# A minibinder against ferredoxin–NADP reductase, mutation by mutation

The binder covers an exposed β-strand edge, a neighbouring helix and nearby loops on ferredoxin–NADP reductase from Oenococcus oeni. All structures and binding effects described here are inferred by computation, not observed in experiments.

Target sequence: MDNEIFDIAIIGAGPAGLFAQFYAGLRELKTALIEATPRIGGQITALYPEKTILDVAGFLGISGRDLVNELKLQTDLVDSKTFLNSEVTNLKKIASHFEIEINHHASFLAKSVIIASGNGSFSPRKIDVPGSSEAEQSGMLTYLLPGLSEVADKDFAVVGGGNTAVDYAVELIDHDCHVSLIHRRDNFRAMESSVTKLKNSRRTNFLTPMKITGLSPKKEKLEIELQSVPDGAVKRVSVDRLIGGFGFTASSRTINQWEEFPEQFNQGFLTNEAQMTSIAGIFAIGDASIYPGKSDLIATAFGEAPTAINQAVNYFDPDRGGPQHSTSLNKKEVFKHDRIKSRYNS

Starting binder, 93 residues: MEVKIEVRIRKDGTTKEYWFFVDSPEELRLILEFLLWLLEFENPEEVEIRVRADDPELAREILERLREILRELGFRNVRIETRGNEITLRAER

Folding the sequences together gives this model.
């Protein structure tokens, strides 16, 4: 890792970064995909994994989770290196290369950089009541859905009034769980069809308008103390798990502390038609980029990624030549990959 | 605490490398949860995991949890090699 020189460092493993990693692999480039969080998928998998996206070309509608899974399947067709839980804490130009500092104490070199980190890191908004720290340490309080393969007939509580909480509750009842949905108001700020689905389910128990005033982990169950908002009446419920569905906040980034920090407008990096920023050899794609006529769509980012990759090659290795069409690559070992055969021959 | 975990997967003629930097016990739990998902999703027949840690006792703890993950996923021939503060696990299905 130290002193290794990459062709391209790609910062951010959301949809734009994942597609850039794959496309760079088709160009046989040596890349590092760097993601500050412990997992891939970016904002979509963190906040909206079950939401259907209608405007990604080639799909008749696809959930955020499934889109990231499809992008991951593409990367299996090429060699790749991915650095997770790895925050880029400084970017410095050294001669003709960039030094990328990770977590303040590790570094490597790249010939060029693509910034694909959109809205930054995401941290859940957490419950802060007596006993919440203990409940979280026990694993009975979480802020993301658990694995859903063996949760049938378990009792969950979900707290929150927006799409995050409602989407969690819908997913749980679809996997045969019992869900107590807790919110301080009778009204939810969520998709009406989802709320109606929950109201029509025998597996949903609405605990509204109520707020959580305490948590007590017991040997096998979590005890939740609730207080009625109108009259202060106290109620206690016992569940297997409580999931906080208050949404997420963007964490502060160290990106504005980088020695090589490109010019920004409205929190996006200004780019030209090559996706190059104000700093030669540094490119931006997806929500990280801004230019006249920009549309903030995943489809736009998918077009920007090949442009940025090919222009990065032109920057550090102009004698390499232009890209080939992917159809002209069908005689390569990539097209003999068992995963492609299995998908189209079954 | 400063721990590095490298996961190398070979499948269908390609190599996938994943590097994790672990700065806290809470991060370790999340990383191991993602690693379980990753190995299940990739469904490899062969995996190599290298763990580097400043604290040898922490390295052994991480190793044991990784062995549990590999066993849970059906890997059987887990081989372990130690070189200084680096532990390498190799496993096959």
């Amino acid at each position: 890792m130290d002193n290794e020189i990459f062709d391209i460092a790609i910062i951010g493993a959301g949809p734009a970064g994942l597609f850039a990693q794959f496309y760079a692999g088709l160009r046989e480039l040596k890349t590092a995909l760097i993601e500050a969080t412990p997992r891939i998928g970016g904002q979509i998998t963190a906040l909206y994994p079950e939401k259907t996206i209608l405007d990604v070309a080639g799909f008749l509608g696809i959930s955020g989770r499934d889109l990231v899974n499809e992008l991951k399947l593409q990367t299996d067709l090429v060699d790749s290196k991915t650095f997770l839980n790895s925050e880029v804490t400084n970017l410095k130009k050294i001669a003709s290369h960039f030094e990328i500092e990770i977590n303040h104490h590790a570094s490597f070199l790249a010939k060029s950089v693509i910034i694909a980190s959109g809205n930054g890191s995401f941290s859940p908004r957490k419950i802060d009541v007596p006993g919440s720290s203990e409940a979280e340490q026990s694993g009975m309080l979480t802020y993301l859905l658990p694995g859903l393969s063996e949760v049938a007939d378990k009792d969950f509580a979900v707290v929150g009034g927006g799409n995050t909480a409602v989407d969690y509750a819908v997913e749980l009842i679809d996997h045969d769980c019992h869900v107590s949905l807790i919110h301080r108001r009778d009204n939810f700020r969520a998709m009406e069809s989802s709320v109606t689905k929950l109201k029509n389910s025998r597996r949903t128990n609405f605990l509204t308008p109520m707020k959580i005033t305490g948590l007590s982990p017991k040997k096998e169950k979590l005890e939740i103390e609730l207080q009625s908002v109108p009259d202060g009446a106290v109620k206690r419920v016992s569940v297997d798990r409580l999931i906080g569905g208050f949404g997420f906040t963007a964490s502060s980034r160290t990106i504005n502390q980088w020695e090589e920090f490109p010019e920004q407008f409205n929190q996006g990096f200004l780019t030209n038609e090559a996706q190059m920023t104000s700093i030669a050899g540094i490119f931006a794609i997806g929500d990280a980029s801004i230019y006249p006529g920009k549309s903030d769509l995943i489809a736009t980012a998918f077009g920007e990624a090949p442009t940025a990759i090919n222009q990065a090659v032109n920057y550090f290795d102009p004698d390499r030549g232009g890209p080939q069409h992917s159809t002209s690559l069908n005689k390569k070992e990539v097209f003999k990959h068992d995963r492609i055969k299995s998908r189209y021959n079954s | 605490m400063e721990v590095k975990i490298e996961v190398r997967i070979r499948k269908d003629g390609t190599t996938k490398e994943y590097w994790f930097f672990v700065d806290s016990p809470e991060e370790l739990r999340l990383i191991l949860e993602f690693l379980l998902w990753l190995l299940e999703f990739e469904n490899p027949e062969e995996v190599e995991i290298r763990v580097r840690a400043d604290d040898p006792e922490l390295a052994r703890e991480i190793l044991e949890r990784l062995r549990e993950i590999l066993r849970e996923l059906g890997f059987r021939n887990v081989r372990i090699e130690t070189r200084g503060n680096e532990i390498t696990l190799r496993a096959e299905r």

The binder's second strand pairs with the target's edge, with binder Thr15, Glu17 and Trp19 making backbone hydrogen bonds to target Ser80, Thr82 and Leu84. Alongside, the binder's first helix sets Phe34 against target Arg39, Ile40 and Leu84, and Phe41 against target Asn69, Lys72 and Leu73. Each variant is built on and compared with the running best, initially this design.

## Lys16Phe + Trp19Val + Phe20Tyr

With these three second-strand mutations, the complex is predicted to be far less stable. Binder Lys16 originally hydrogen-bonds to target Thr75 and forms a salt bridge with Asp76, while binder Trp19 covers target Met1 and Phe83. Phenylalanine cannot replace those polar bonds, and valine offers much less surface. Either loss could explain why the variant has no reliable placement. It is discarded.

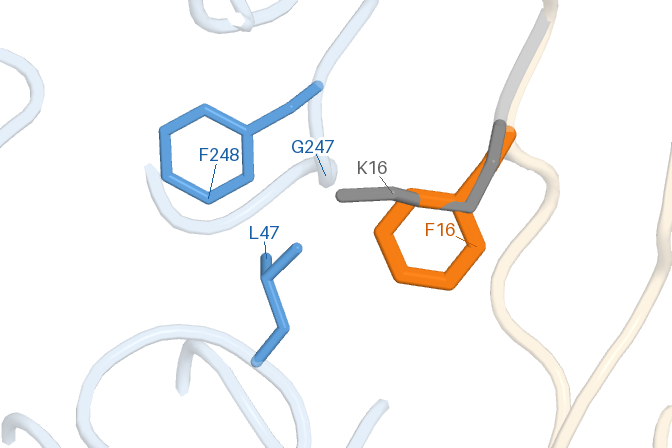
Lys16Phe with target Leu47, Gly247 and Phe248, showing the old side chain in gray, the new in orange and target residues in blue. These views use one predicted model apiece and draw its polar contacts as dashes; only those that persist from model to model count as bonds in the text.

## Glu17Asn

Predicted binding of the Glu17Asn variant is severely impaired. Binder Glu17 sits within the paired strand and rests against target Lys81; with asparagine, no dependable binding arrangement emerges. Asparagine is shorter, uncharged and less suited to β-strands, so it may undermine the pairing. Glutamate stays.

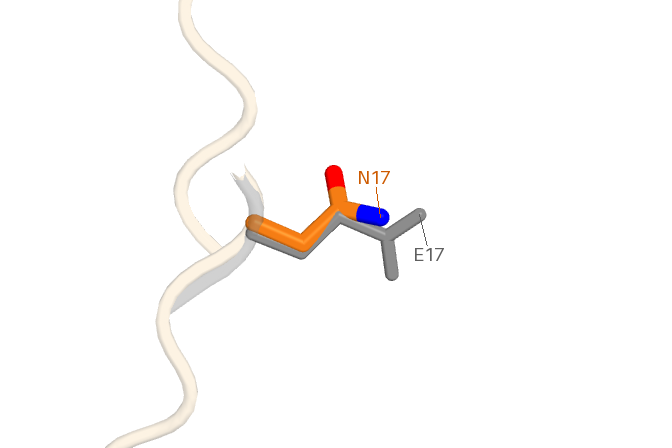
Glu17Asn, with no target residue near enough to draw.

## Lys16Met + Trp19Ile + Phe21Tyr

Given these mutations, the binder is expected to bind worse, though with some doubt. It shifts on the target, and none of these strand positions keeps a consistent contact, including those of binder Phe21 with target Asn85, Ile102 and Ala106. Losing the lysine's charge or the large ring at 19 is again plausible, but the effects cannot be separated. The starting design remains the running best.

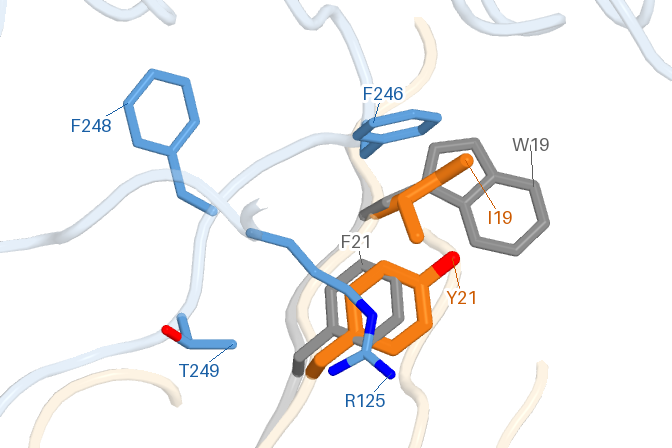
Phe21Tyr and Trp19Ile with target Arg125, Phe246, Phe248 and Thr249.

## Phe34Met + Trp37Glu + Phe41Trp

Assuming the first helix acquires these mutations, the modelled complex is far more stable. Binder Trp37 only grazes target Asn69, whereas glutamate there forms a salt bridge with target Arg39. Flexible Met34 of the binder settles against target Pro38 and Arg39. Binder Trp41 lies on target Ile40, Val68, Asn69 and Lys72 and hydrogen-bonds to Asn69, something a phenylalanine side chain cannot do.

Better charge matching and a larger ring with a hydrogen-bond donor plausibly suit this partly polar surface, although no single mutation can take the credit. All three are carried forward.

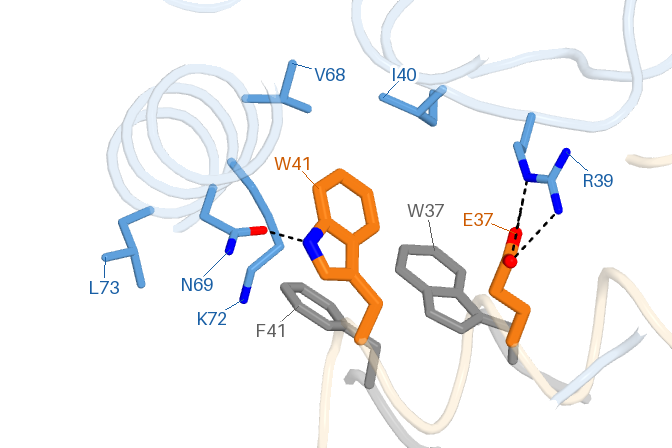
Phe41Trp and Trp37Glu with target Arg39, Ile40, Val68, Asn69, Lys72 and Leu73.

## Asp12Asn + Trp19Tyr

In computed binding, this variant is essentially unchanged. Binder Tyr19 keeps the backbone pairing and the contact with target Phe83, and also meets Lys81, so a smaller aromatic ring seems sufficient. Binder loop residue 12 only brushes the target's C-terminal region in either form. Neither mutation is kept.

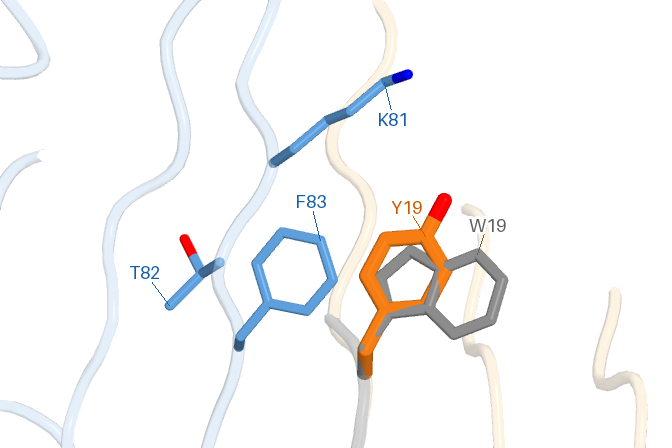
Trp19Tyr with target Lys81, Thr82 and Phe83.

## Thr15Lys

If given Thr15Lys, the binder is predicted to bind about as before. This strand position bonds to target Asp79 and Ser80 through its backbone, which lysine preserves, probably explaining the tolerance. The running best stands.

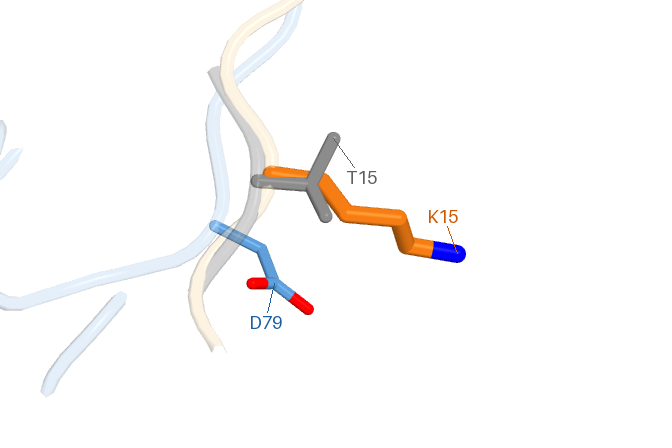
Thr15Lys with target Asp79.

## Lys11Tyr + Trp19Tyr + Met34Leu

With these mutations, the complex is expected to be about as stable as before. Position 11, on the binder's first strand, trades a salt bridge with target Asp76 for a hydrogen bond to Arg339, and sheds a like-charge encounter with target Lys72. Binder Tyr19 still covers target Phe83, and binder Leu34 still meets target Pro38 and Arg39. Gains and losses may cancel, and nothing is carried forward.

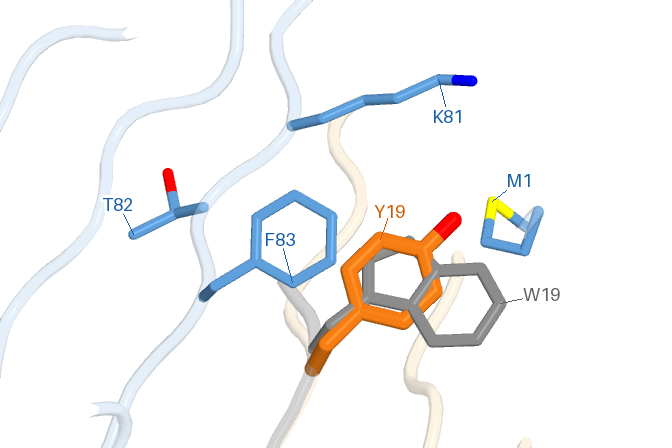
Trp19Tyr with target Met1, Lys81, Thr82 and Phe83.

## Asp12Asn + Trp19Tyr + Phe20Tyr

Predicted binding is slightly improved in this variant, which becomes the running best. Binder Asn12 now rests on target His337, while the two tyrosines maintain their predecessors' contacts with target Phe83 and Leu84. Since Asp12Asn + Trp19Tyr alone is neutral, Phe20Tyr appears to tip the balance in this setting. Its contacts do not show why, as both rings lie on target Leu84.

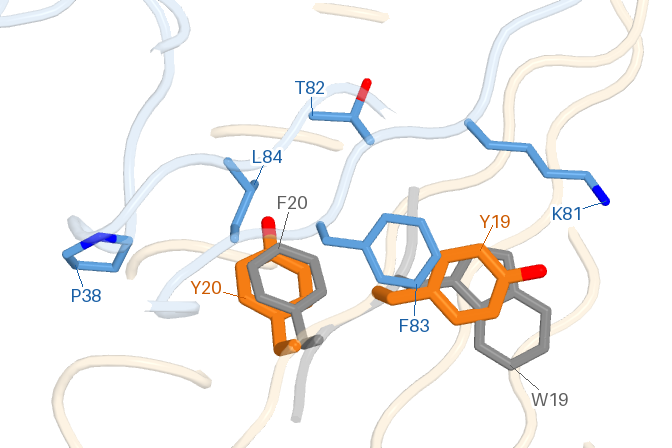
Trp19Tyr and Phe20Tyr with target Pro38, Lys81, Thr82, Phe83 and Leu84.

## Arg8Glu + Thr14Lys

Given this pair, the binder is expected to bind much the same. Binder position 8, on the first strand, has no lasting target contact with either charge. On the second strand, Lys14 keeps threonine's contacts with target Leu77 and Val78 but loses a hydrogen bond to the Asp76 backbone, which therefore seems dispensable. The pair is not adopted.

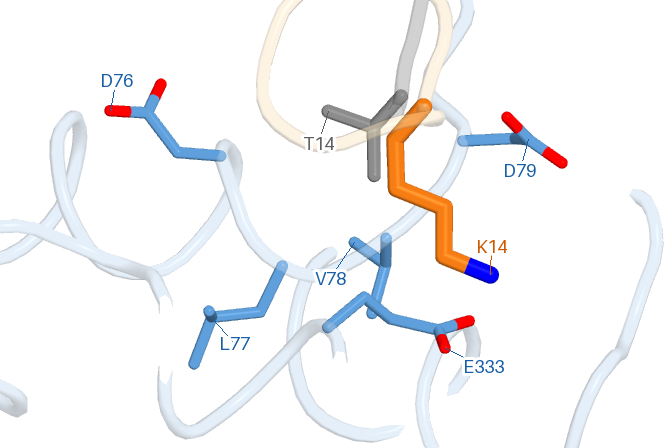
Thr14Lys with target Asp76, Leu77, Val78, Asp79 and Glu333.

## Glu6Arg + Thr14Lys + Thr15Lys

Should the binder acquire these mutations, the computed stability of the complex stays about level. Binder position 6, on the first strand, does not engage the target before or after. The lysines lie by target Asp79, but neither forms a salt bridge with it, which may be why the added positive charge brings nothing. The running best is unchanged.

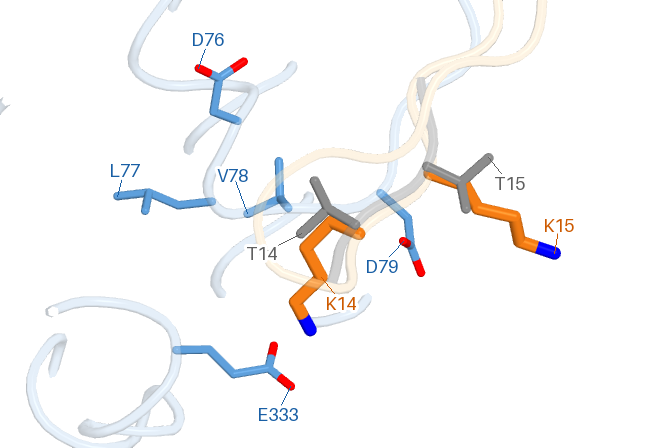
Thr14Lys and Thr15Lys with target Asp76, Leu77, Val78, Asp79 and Glu333.

## Thr15Lys, revisited

Binding-wise, Thr15Lys on the current running best is predicted to be neutral. The backbone bonds to target Asp79 and Ser80 again persist, supporting the idea that this position contributes mainly through its main chain. The variant is set aside.

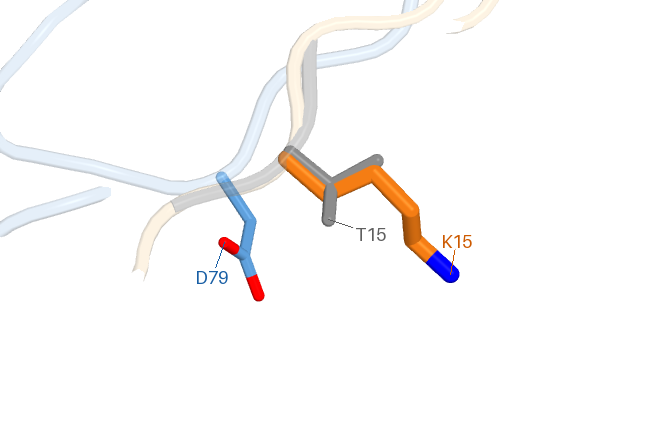
Thr15Lys beside target Asp79.

## Glu6Arg + Thr14Lys + Thr15Lys + Met34Leu

With these four mutations, the binder is modelled as binding no differently. Binder Met34 touches target Pro38, Arg39 and Pro146, whereas the shorter, branched leucine reaches only Pro38. The strand pairing holds, and binder Phe21 gains a backbone bond to target Leu84, perhaps offsetting the reduced packing. The variant is not kept.

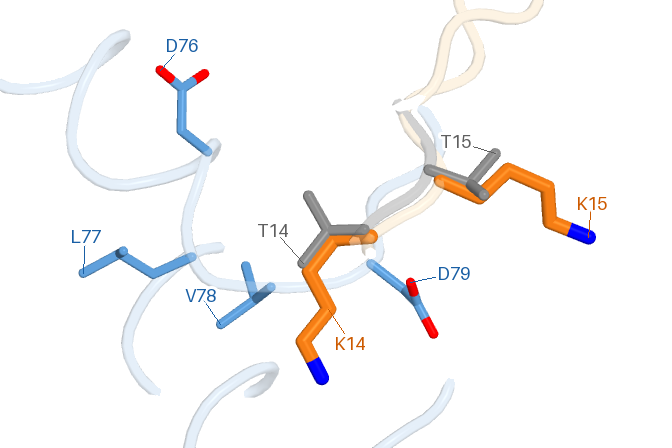
Thr14Lys and Thr15Lys with target Asp76, Leu77, Val78 and Asp79.

## Glu6Arg + Thr14Lys + Thr15Lys + Tyr20Phe + Thr82Val

Assuming the binder takes all five mutations, the predicted complex is slightly more stable, and this becomes the running best. The first three are neutral together, which points toward the last two or the combination. Binder Phe20 lies on target Leu84 just as tyrosine does, and the binder's own residue 82, on its fourth strand, makes no persistent target contact. Valine might stabilize that strand, but the interface contacts do not explain the gain.

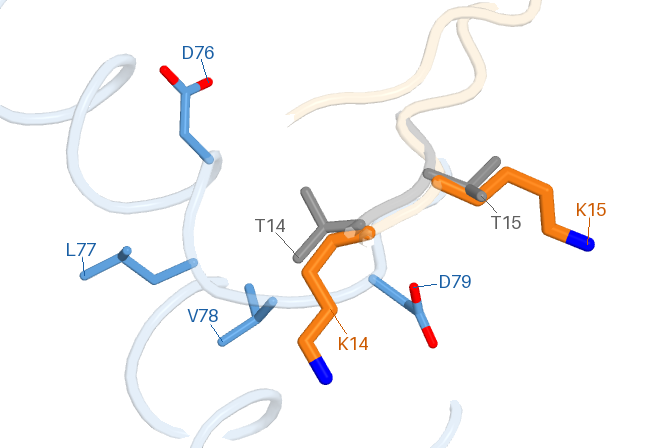
Thr14Lys and Thr15Lys beside target Asp76, Leu77, Val78 and Asp79.

## Lys4Val + Arg8Glu

Computed binding for this variant is about the same. Neither of these first-strand binder positions engages the target before or after mutation, which probably explains why even a charge reversal is tolerated. Neither mutation is adopted.

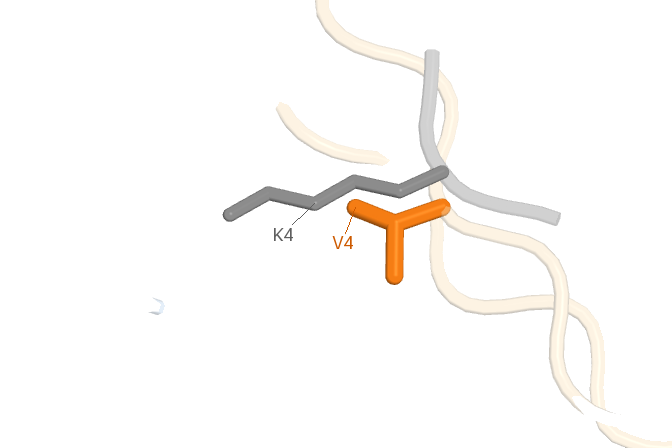
Lys4Val, with no target residue near enough to draw.

## What this target wants from a binder

The overall best design carries Glu6Arg + Asp12Asn + Thr14Lys + Thr15Lys + Trp19Tyr + Phe34Met + Trp37Glu + Phe41Trp + Thr82Val. It is predicted to bind far better than the start, with a confidently modelled interface.

Final sequence: MEVKIRVRIRKNGKKKEYYFFVDSPEELRLILEMLLELLEWENPEEVEIRVRADDPELAREILERLREILRELGFRNVRIEVRGNEITLRAER

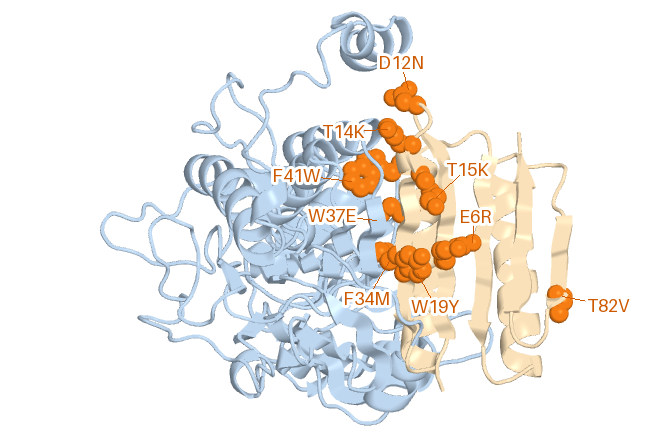
The final complex, with the target pale blue, the binder pale orange and side chains that differ from the start as orange spheres.

The predictions favor a binder strand, positions 15 to 21, bonded along target Asp79 to Asn85. On it they favor Lys16 facing target Thr75 and Asp76, Glu17 beside target Lys81, tryptophan or tyrosine at 19 over target Phe83, and phenylalanine or tyrosine at 20 on target Leu84.

The largest predicted gain comes from three binder helix residues introduced together: a hydrophobic side chain at 34 (methionine, though leucine also serves) against target Pro38, glutamate at 37 pairing with target Arg39, and tryptophan at 41 against the target helix around Asn69. Binder positions 4, 6, 8, 14 and 15 tolerate the substitutions tried.

The predictions argue against asparagine at binder position 17. They also disfavor replacing binder Lys16 with a nonpolar residue while removing the aromatic ring at 19, although those changes are only tested together and alongside other mutations.